Mutating an antibody Fv against a nucleotidyltransferase domain protein

The target was a polymerase beta nucleotidyltransferase domain-containing protein from the Parcubacteria group.

Target sequence: MNNAVLTVLPETQQEALKNLGVVLLYVHGSVATGSARKDSDVDIAVLFDHTPADSVEATAGIVAALHGFEKEREMDVSILNEASPLLNQTVASQGKLLYARLPDDALLFEMRAMHEYEYSRQVVRLGQELALQYKYKNTRAYD

Starting Fv, with VH and VL each numbered sequentially: VH: EVKLLESGPGLVAPSESLSITCTISGFSLTNYGVSWIRQPPGKGLEWLGVIWNTGDTHFNSLFKSRLSITRDNSKSQVFLEMDSLQTDDTAMYYCAKDVGGYLIFYWGQGTSVTVSS VL: EIVMTQSPKFMSTSIGDRVNITCKATQNVYKGVTWYQQKPGQSPQALIFLASTRHTGVPARFTGSGSGTDFTLTINNVKSEDLADYFCLQSTHEGATFGSGTKLEIK

Here is the predicted structure of the unmutated complex.
Amino acid sequence: MNNAVLTVLPETQQEALKNLGVVLLYVHGSVATGSARKDSDVDIAVLFDHTPADSVEATAGIVAALHGFEKEREMDVSILNEASPLLNQTVASQGKLLYARLPDDALLFEMRAMHEYEYSRQVVRLGQELALQYKYKNTRAYD
Amino acid sequence: EVKLLESGPGLVAPSESLSITCTISGFSLTNYGVSWIRQPPGKGLEWLGVIWNTGDTHFNSLFKSRLSITRDNSKSQVFLEMDSLQTDDTAMYYCAKDVGGYLIFYWGQGTSVTVSS
Amino acid sequence: EIVMTQSPKFMSTSIGDRVNITCKATQNVYKGVTWYQQKPGQSPQALIFLASTRHTGVPARFTGSGSGTDFTLTINNVKSEDLADYFCLQSTHEGATFGSGTKLEIK
């Protein structure tokens, strides 16, 4: 669970995020881990209270709300509401939390990300097992 | 499809109040803000204010003392009120969906308001 | 209070020309600039947002550039349908502030 010390955004940026319906905002990727190259994007992951109708407009709103947060790097915004279980788990475990609407929002997201990641692994594992069973069945039939 | 439609009085006497209703469809007021903009005849655009998804408002400081923006989420309506109108308040008044960060992409057709005795 | 100074106020150009319209902010607005086109009798339509990103359906001949305080809308290969008023909008400070506008006329 990534509950690292919250970097305090300026009050104006926090208000802008609130007025966009943002529940959580993380920095993740190489900037969050300290391995970023100078020309790397800043990876921003955002959870909204409702899945946005248009992801391009939603990411534009986040960039606008965070003007001045990053002076030299481009922002690469990912929307967690419909992201893969792998991305959600990566953000939950390795991301740095910059904004939470409510104190428990990060915990709730991280619990859900873990659950969905574990379920997705079980589905992949079952599919691999079924493929092997099909392959063995067909091989035995030719033997 | 996002749609906004302004409905106002057309003609207002000086010193009276203006009320304009913006009726929206294609999005929820609990998810997106609505901005109000006006354009005096033959002139540029003036941003008046916004009501955000939260219900919070923010106004252009030049108009703040005369403006009120409210909403009714169940009717999908936003209301602009402006007090103490004078002839230089004559303008086309627009409501518009704010997709966040004052990114105003979806505009109504506008409603013309003339302030004249 | 932030002011967006737009120039020129009026421009007359020929089909096929390249046109530059500038907008200058009194404070750093980063990339928080949107450009609008308003054809006669119509509502404004967004062309460019976040200084340089084209809005959906906008022809590639419209480009935006700049950051900080100085911004430019460029119209390459001007066409007759580009007759319009053009406005910039800053969205970084104190709500939103429109520039004064540029009227583009086609000779």

All structures and binding effects described here, however plausible, were computed and never measured.

Mutant 1. The first mutation was V to I at VH position 99, in CDR-H3, where valine rested against target E57. The mutant came out far behind the starting design in the prediction, so the start remained the running best. Isoleucine could not be placed with confidence, leaving no contacts to explain why one extra methylene group cost so much.

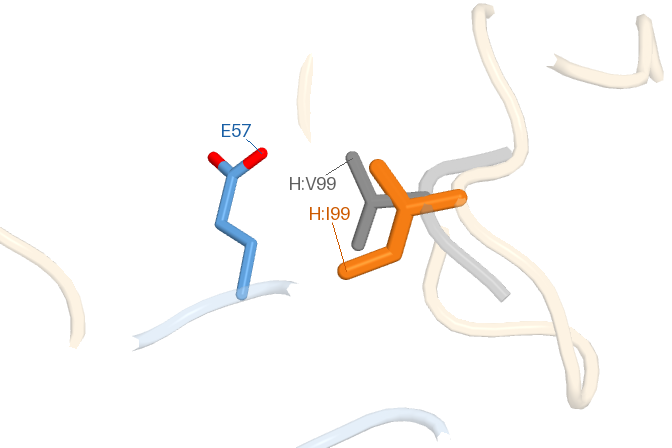
V to I at VH position 99, with the old side chain in gray, the new one in orange and target E57 in blue. In every panel, a dashed line is a polar contact in that particular model; a bond that most other predictions lack is treated as absent in the text.

Mutant 2. In CDR-H2, T to S at VH position 54 replaced a threonine that lay against target K18 and hydrogen-bonded to target N19. The prediction put this mutant ahead, and it became the running best. Serine kept the hydrogen bond but gave up the packing, while VH N53 gained a hydrogen bond to the backbone of target N19. Removing the methyl group may have let the loop settle into that bond.

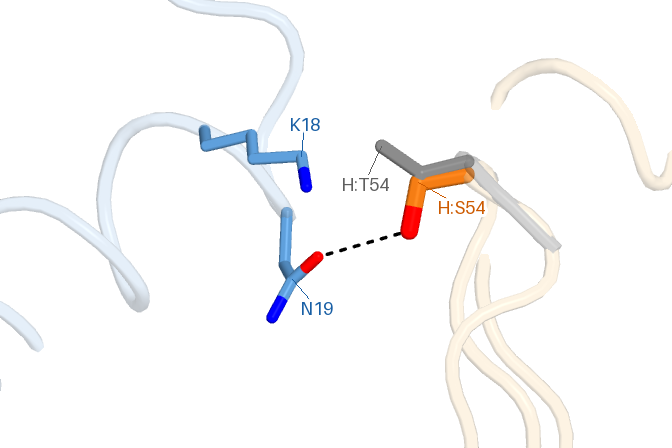
T to S at VH position 54, with target K18 and N19.

Mutant 3. T to R at VL position 92 changed a CDR-L3 residue that sat against target H67. This mutant fell far behind the running best in the prediction and was dropped. No reliable placement emerged for arginine, so a poor fit of its long, charged side chain was only a guess.

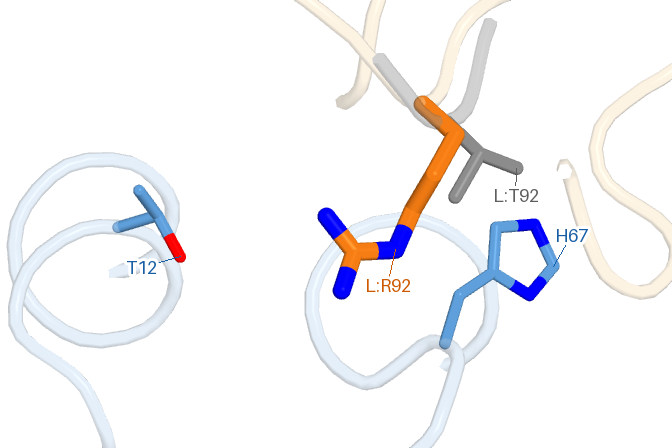
T to R at VL position 92, with target T12 and H67.

Mutant 4. The mutation N to H at VH position 31, in CDR-H1, replaced an asparagine that hydrogen-bonded to target H50. It came out ahead in the prediction and was carried forward. The new histidine packed against target H50, and VH N53 lost its recently gained backbone bond. Contact between the two imidazole rings was apparently worth more than the hydrogen bonds surrendered.

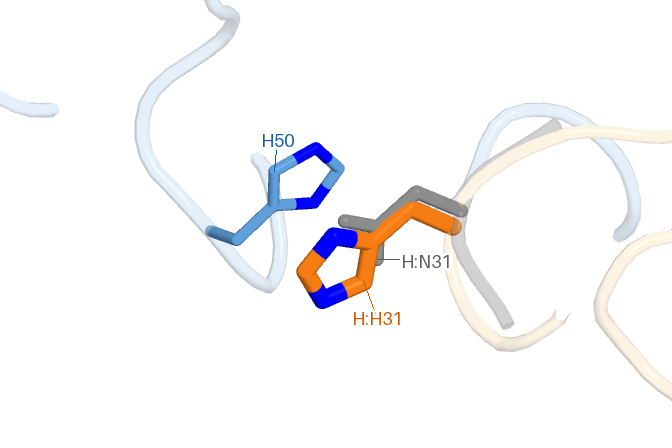
N to H at VH position 31, with target H50.

Mutant 5. Two mutations came together: L to F at VH position 103, in CDR-H3, and Y to G at VL position 30, in CDR-L1. The leucine had touched target A60, and the tyrosine had covered target H67 and G68. In the prediction the pair finished far behind, and neither was kept. Phenylalanine spread across target A60, G61 and A64, whereas glycine only grazed target H67. Losing the tyrosine ring was a plausible cause, but crowding by phenylalanine could not be excluded.

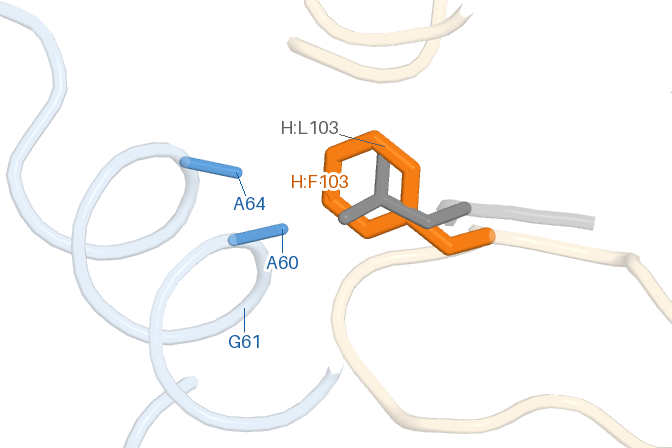
L to F at VH position 103, with target A60, G61 and A64.

Mutant 6. V to R at VH position 99 again replaced the valine lying against target E57. The predicted result was far behind the running best, and valine stayed. Arginine can pair with glutamate, but here its position was too uncertain for any contacts to be assigned. A nearby opposite charge was evidently no guarantee of a gain.

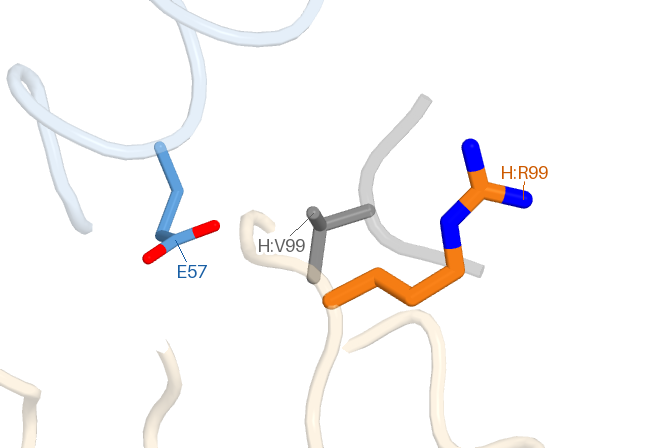
V to R at VH position 99, with target E57.

Mutant 7. This mutant combined S to T at VH position 54, a reversion, with G to V at VH position 101, in CDR-H3. The serine had hydrogen-bonded to target N19, and the glycine had scarcely reached target L20 and A64. Together they came out ahead in the prediction, and both entered the running best. Threonine returned to target K18 without the bond to N19, while valine nestled among target A16, L20, G61 and A65. Elsewhere, VH Y32 gained packing and a hydrogen bond with target H50, VH N53 bonded to the backbone of target K18, and VH V99 eased away from target E57. Filling a nonpolar hollow between helical segments was the likeliest benefit, although the valine was never introduced alone.

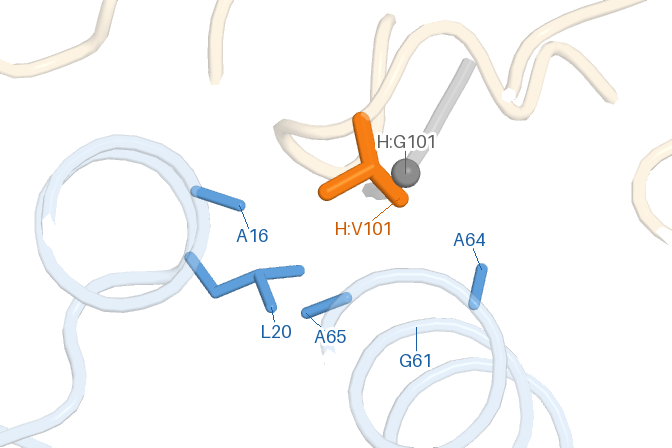
G to V at VH position 101, with target A16, L20, G61, A64 and A65.

Mutant 8. G to N at VH position 100 added a side chain where CDR-H3 had only brushed target A16, N19 and L20. The prediction left the mutant far behind, and it was discarded. Asparagine packed against target N19, VH V99 regained target E57, and salt bridges joined VH K97 to target E57 and VL K31 to target E74. However, VH Y32 lost its hold on target H50, and VH N53 its bond to target K18. The loop may have needed glycine's small size or backbone freedom to sit well.

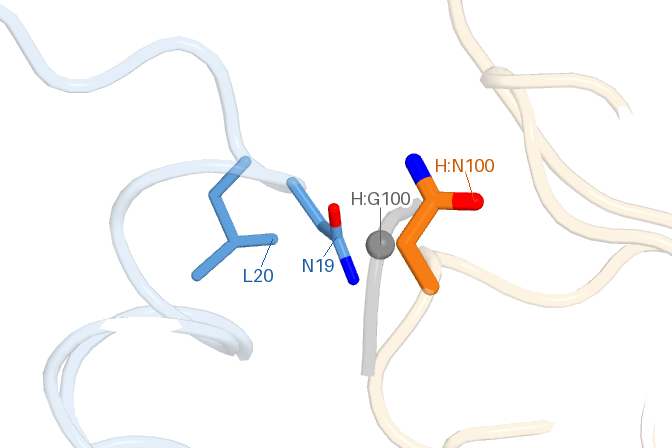
G to N at VH position 100, with target N19 and L20.

Mutant 9. In CDR-H1, Y to S at VH position 32 removed a tyrosine that both packed against and hydrogen-bonded to target H50. The mutant came out about level in the prediction, so the running best was unchanged. Serine made no lasting target contact, and VH N53 lost its bond to the target K18 backbone, but VH K97 formed a salt bridge with target E57. Either that bridge compensated or the lost contacts had contributed little.

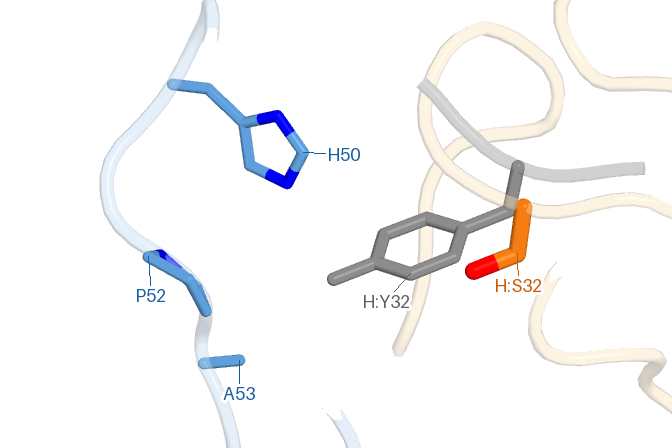
Y to S at VH position 32, with target H50, P52 and A53.

Mutant 10. K to N at VL position 31 altered a CDR-L1 lysine that made only glancing contact with target H67. The prediction showed essentially no change, and lysine was retained. Asparagine hydrogen-bonded to target H67, while the backbone of VL G32 lost its bond to the same residue. One hydrogen bond seemed simply to have replaced another.

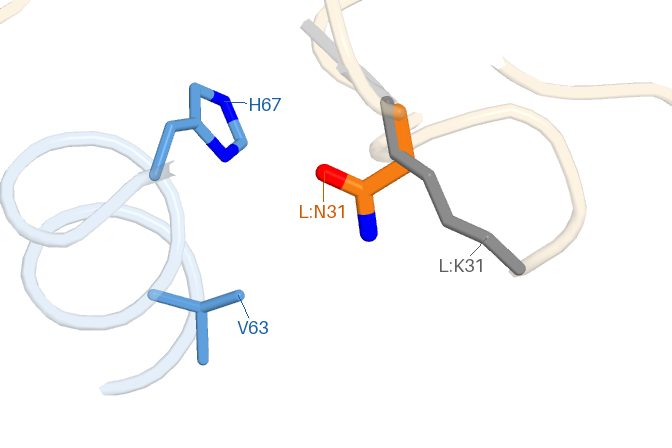
K to N at VL position 31, with target V63 and H67.

Mutant 11. The framework mutation F to L at VL position 49 replaced a ring that leaned on target A60. This mutant came out behind in the prediction and was set aside. Leucine hardly reached that alanine, suggesting that the larger ring was needed to span the gap to so small a target side chain.

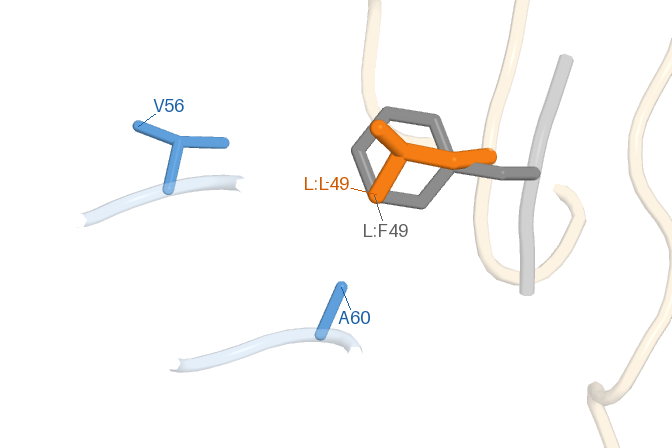
F to L at VL position 49, with target V56 and A60.

Mutant 12. G to V at VL position 32, in CDR-L1, replaced a glycine whose backbone hydrogen-bonded to target H67. The mutant moved ahead in the prediction and became the running best. In place of that bond, valine packed against target A64 and H67. A compact nonpolar side chain probably covered surface at the end of the helix that glycine had left open.

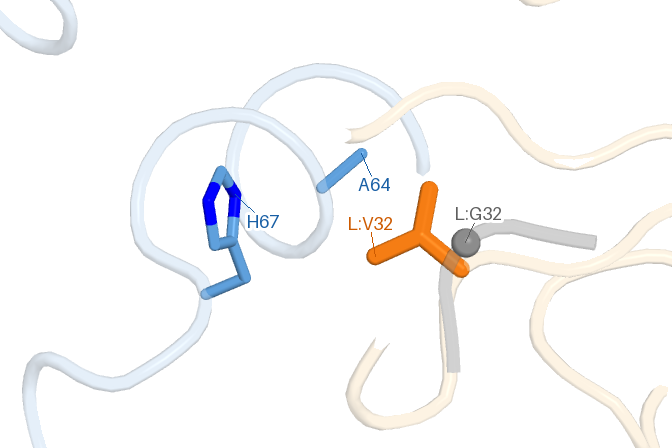
G to V at VL position 32, with target A64 and H67.

Mutant 13. Y to D at VH position 32 was paired with F to L at VL position 49. The tyrosine had packed and hydrogen-bonded with target H50, and the phenylalanine now lay against target V56 and A60. The pair trailed far behind in the prediction and was not kept. Aspartate found no stable partner, leucine only skimmed target A60, and VH N53 lost its bond to target K18, though VH L103 reached target A64. Leucine had already been unfavorable alone, and the larger setback hinted at an added cost from aspartate's unpaired charge, which was not tested separately.

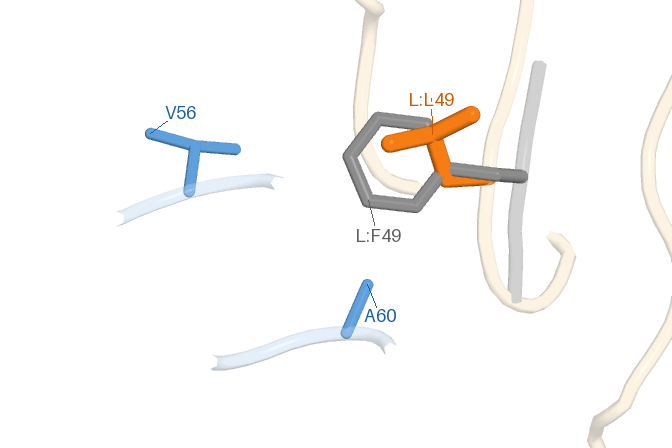
F to L at VL position 49 in the double mutant, with target V56 and A60.

Mutant 14. F to Y at VH position 105 added a hydroxyl to a CDR-H3 ring resting on target E57. The prediction placed it behind the running best, and phenylalanine stayed. Tyrosine still packed there, but its neighbor VH Y106 lost both its packing and its hydrogen bond with target E57. That glutamate instead met VH K97 in a salt bridge and touched VH V99, while VH L103 gained target A64. The hydroxyl may have forced a rearrangement whose gains did not repay the loss at VH Y106.

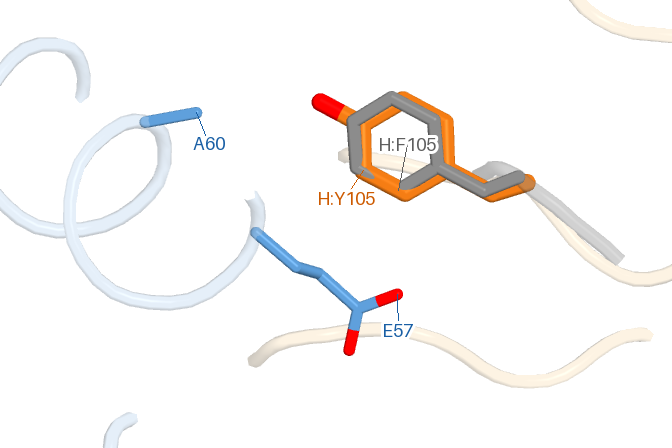
F to Y at VH position 105, with target E57 and A60.

Mutant 15. V to Q at VH position 99 replaced a valine that by now only lightly touched target N19, L20, E57 and G61. Mutant and running best were roughly even in the prediction, and the mutation was not adopted. Glutamine hydrogen-bonded to the backbone of target E57, perhaps just repaying the cost of taking its amide out of water. Its tolerance argued against a simple size limit, although isoleucine and arginine had been tried before the mutation at VH position 101.

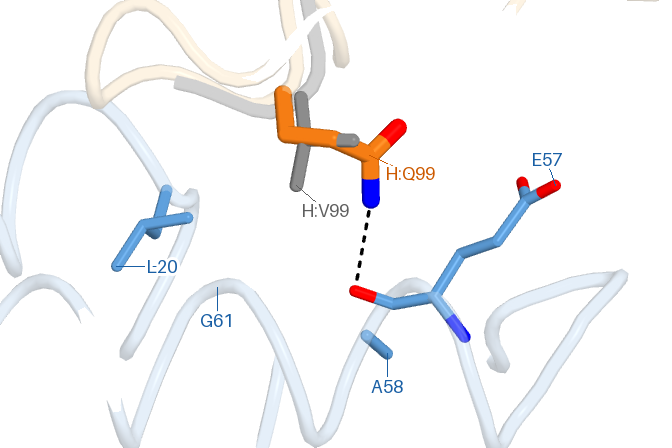
V to Q at VH position 99, with target L20, E57, A58 and G61.

Mutant 16. V to L at VH position 101 lengthened the side chain seated among target A16, L20, G61 and A65. It came out far behind in the prediction, so valine was kept. Leucine packed against target A64 and A65 instead, and VH N53 lost its bond to the target K18 backbone. The longer side chain probably could not fit the hollow and shifted toward its edge.

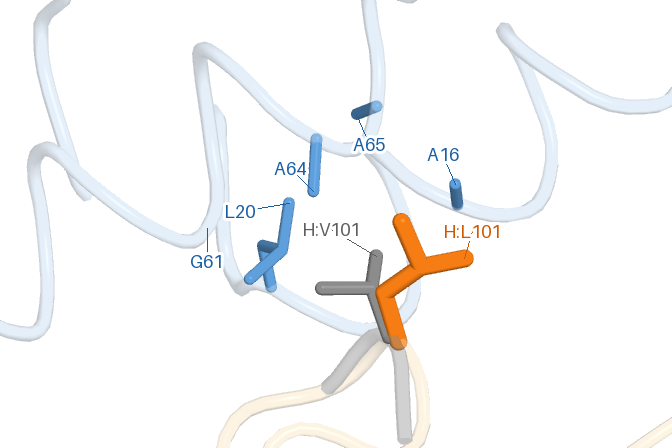
V to L at VH position 101, with target A16, L20, G61, A64 and A65.

Mutant 17. V to F at VL position 32 put a ring where valine had met target A64 and H67. The prediction had this mutant far behind, leaving the running best as it was. Phenylalanine touched the same residues, but VL Y30 lost target G68 and VL L50 lost target A64. Its bulk likely propped those neighbors away from the surface.

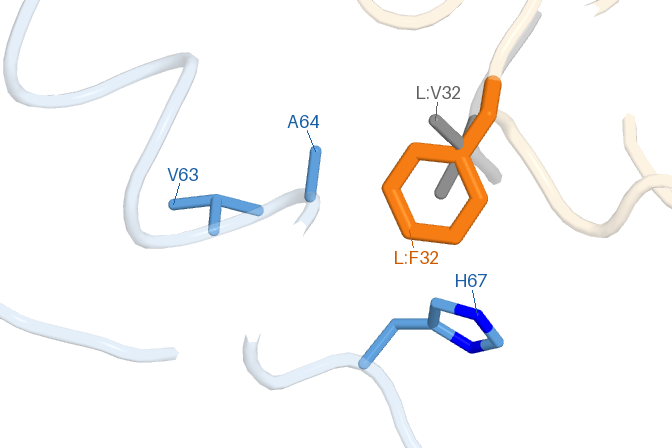
V to F at VL position 32, with target V63, A64 and H67.

The overall best was mutant 12, which came out far ahead of the start in the prediction and had a confidently modelled interface. It carried N to H at VH position 31, G to V at VH position 101 and G to V at VL position 32, with VH position 54 back at its original threonine.

Final Fv: VH: EVKLLESGPGLVAPSESLSITCTISGFSLTHYGVSWIRQPPGKGLEWLGVIWNTGDTHFNSLFKSRLSITRDNSKSQVFLEMDSLQTDDTAMYYCAKDVGVYLIFYWGQGTSVTVSS VL: EIVMTQSPKFMSTSIGDRVNITCKATQNVYKVVTWYQQKPGQSPQALIFLASTRHTGVPARFTGSGSGTDFTLTINNVKSEDLADYFCLQSTHEGATFGSGTKLEIK

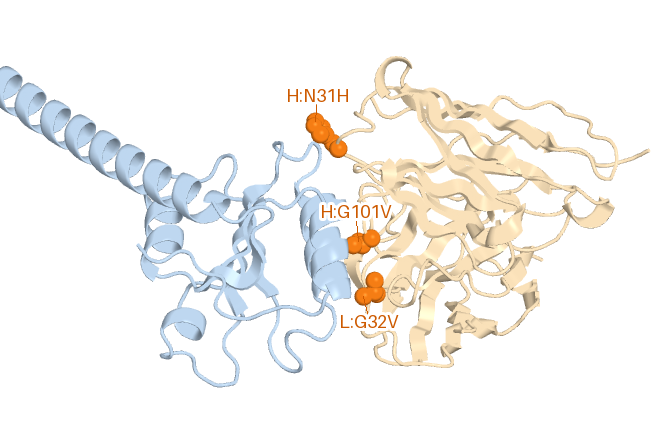
The final complex, with the target in pale blue, the Fv in pale orange and side chains that differ from the start as orange spheres.

The predictions favored close nonpolar packing against the target's small helical residues. Valine suited VH position 101, among target A16, L20, G61 and A65, and VL position 32, against target A64 and H67. VH L103, VL F49 and VL L50 surrounded target A60, while VL Y30 and T92 flanked target H67. Around this core, rings and polar groups met the target's polar side chains. VH H31 and Y32 engaged target H50, though serine could stand in for the tyrosine. VH F105, VH Y106 and VL H55 held target E57. VH W52, N53 and T54 lay along target K18 and N19, and VH D56 supplied a negative charge for that lysine.

The predictions disfavored enlarging either new valine, shrinking VL F49, adding a hydroxyl to VH F105 and replacing VH G100 with asparagine. They also disfavored isoleucine or arginine at VH position 99, arginine at VL position 92, and removing the VL Y30 ring while enlarging VH L103. An extra hydrogen bond or salt bridge was no reliable sign of improvement, and the predictions leaned instead toward side chains that filled available space without displacing their neighbors.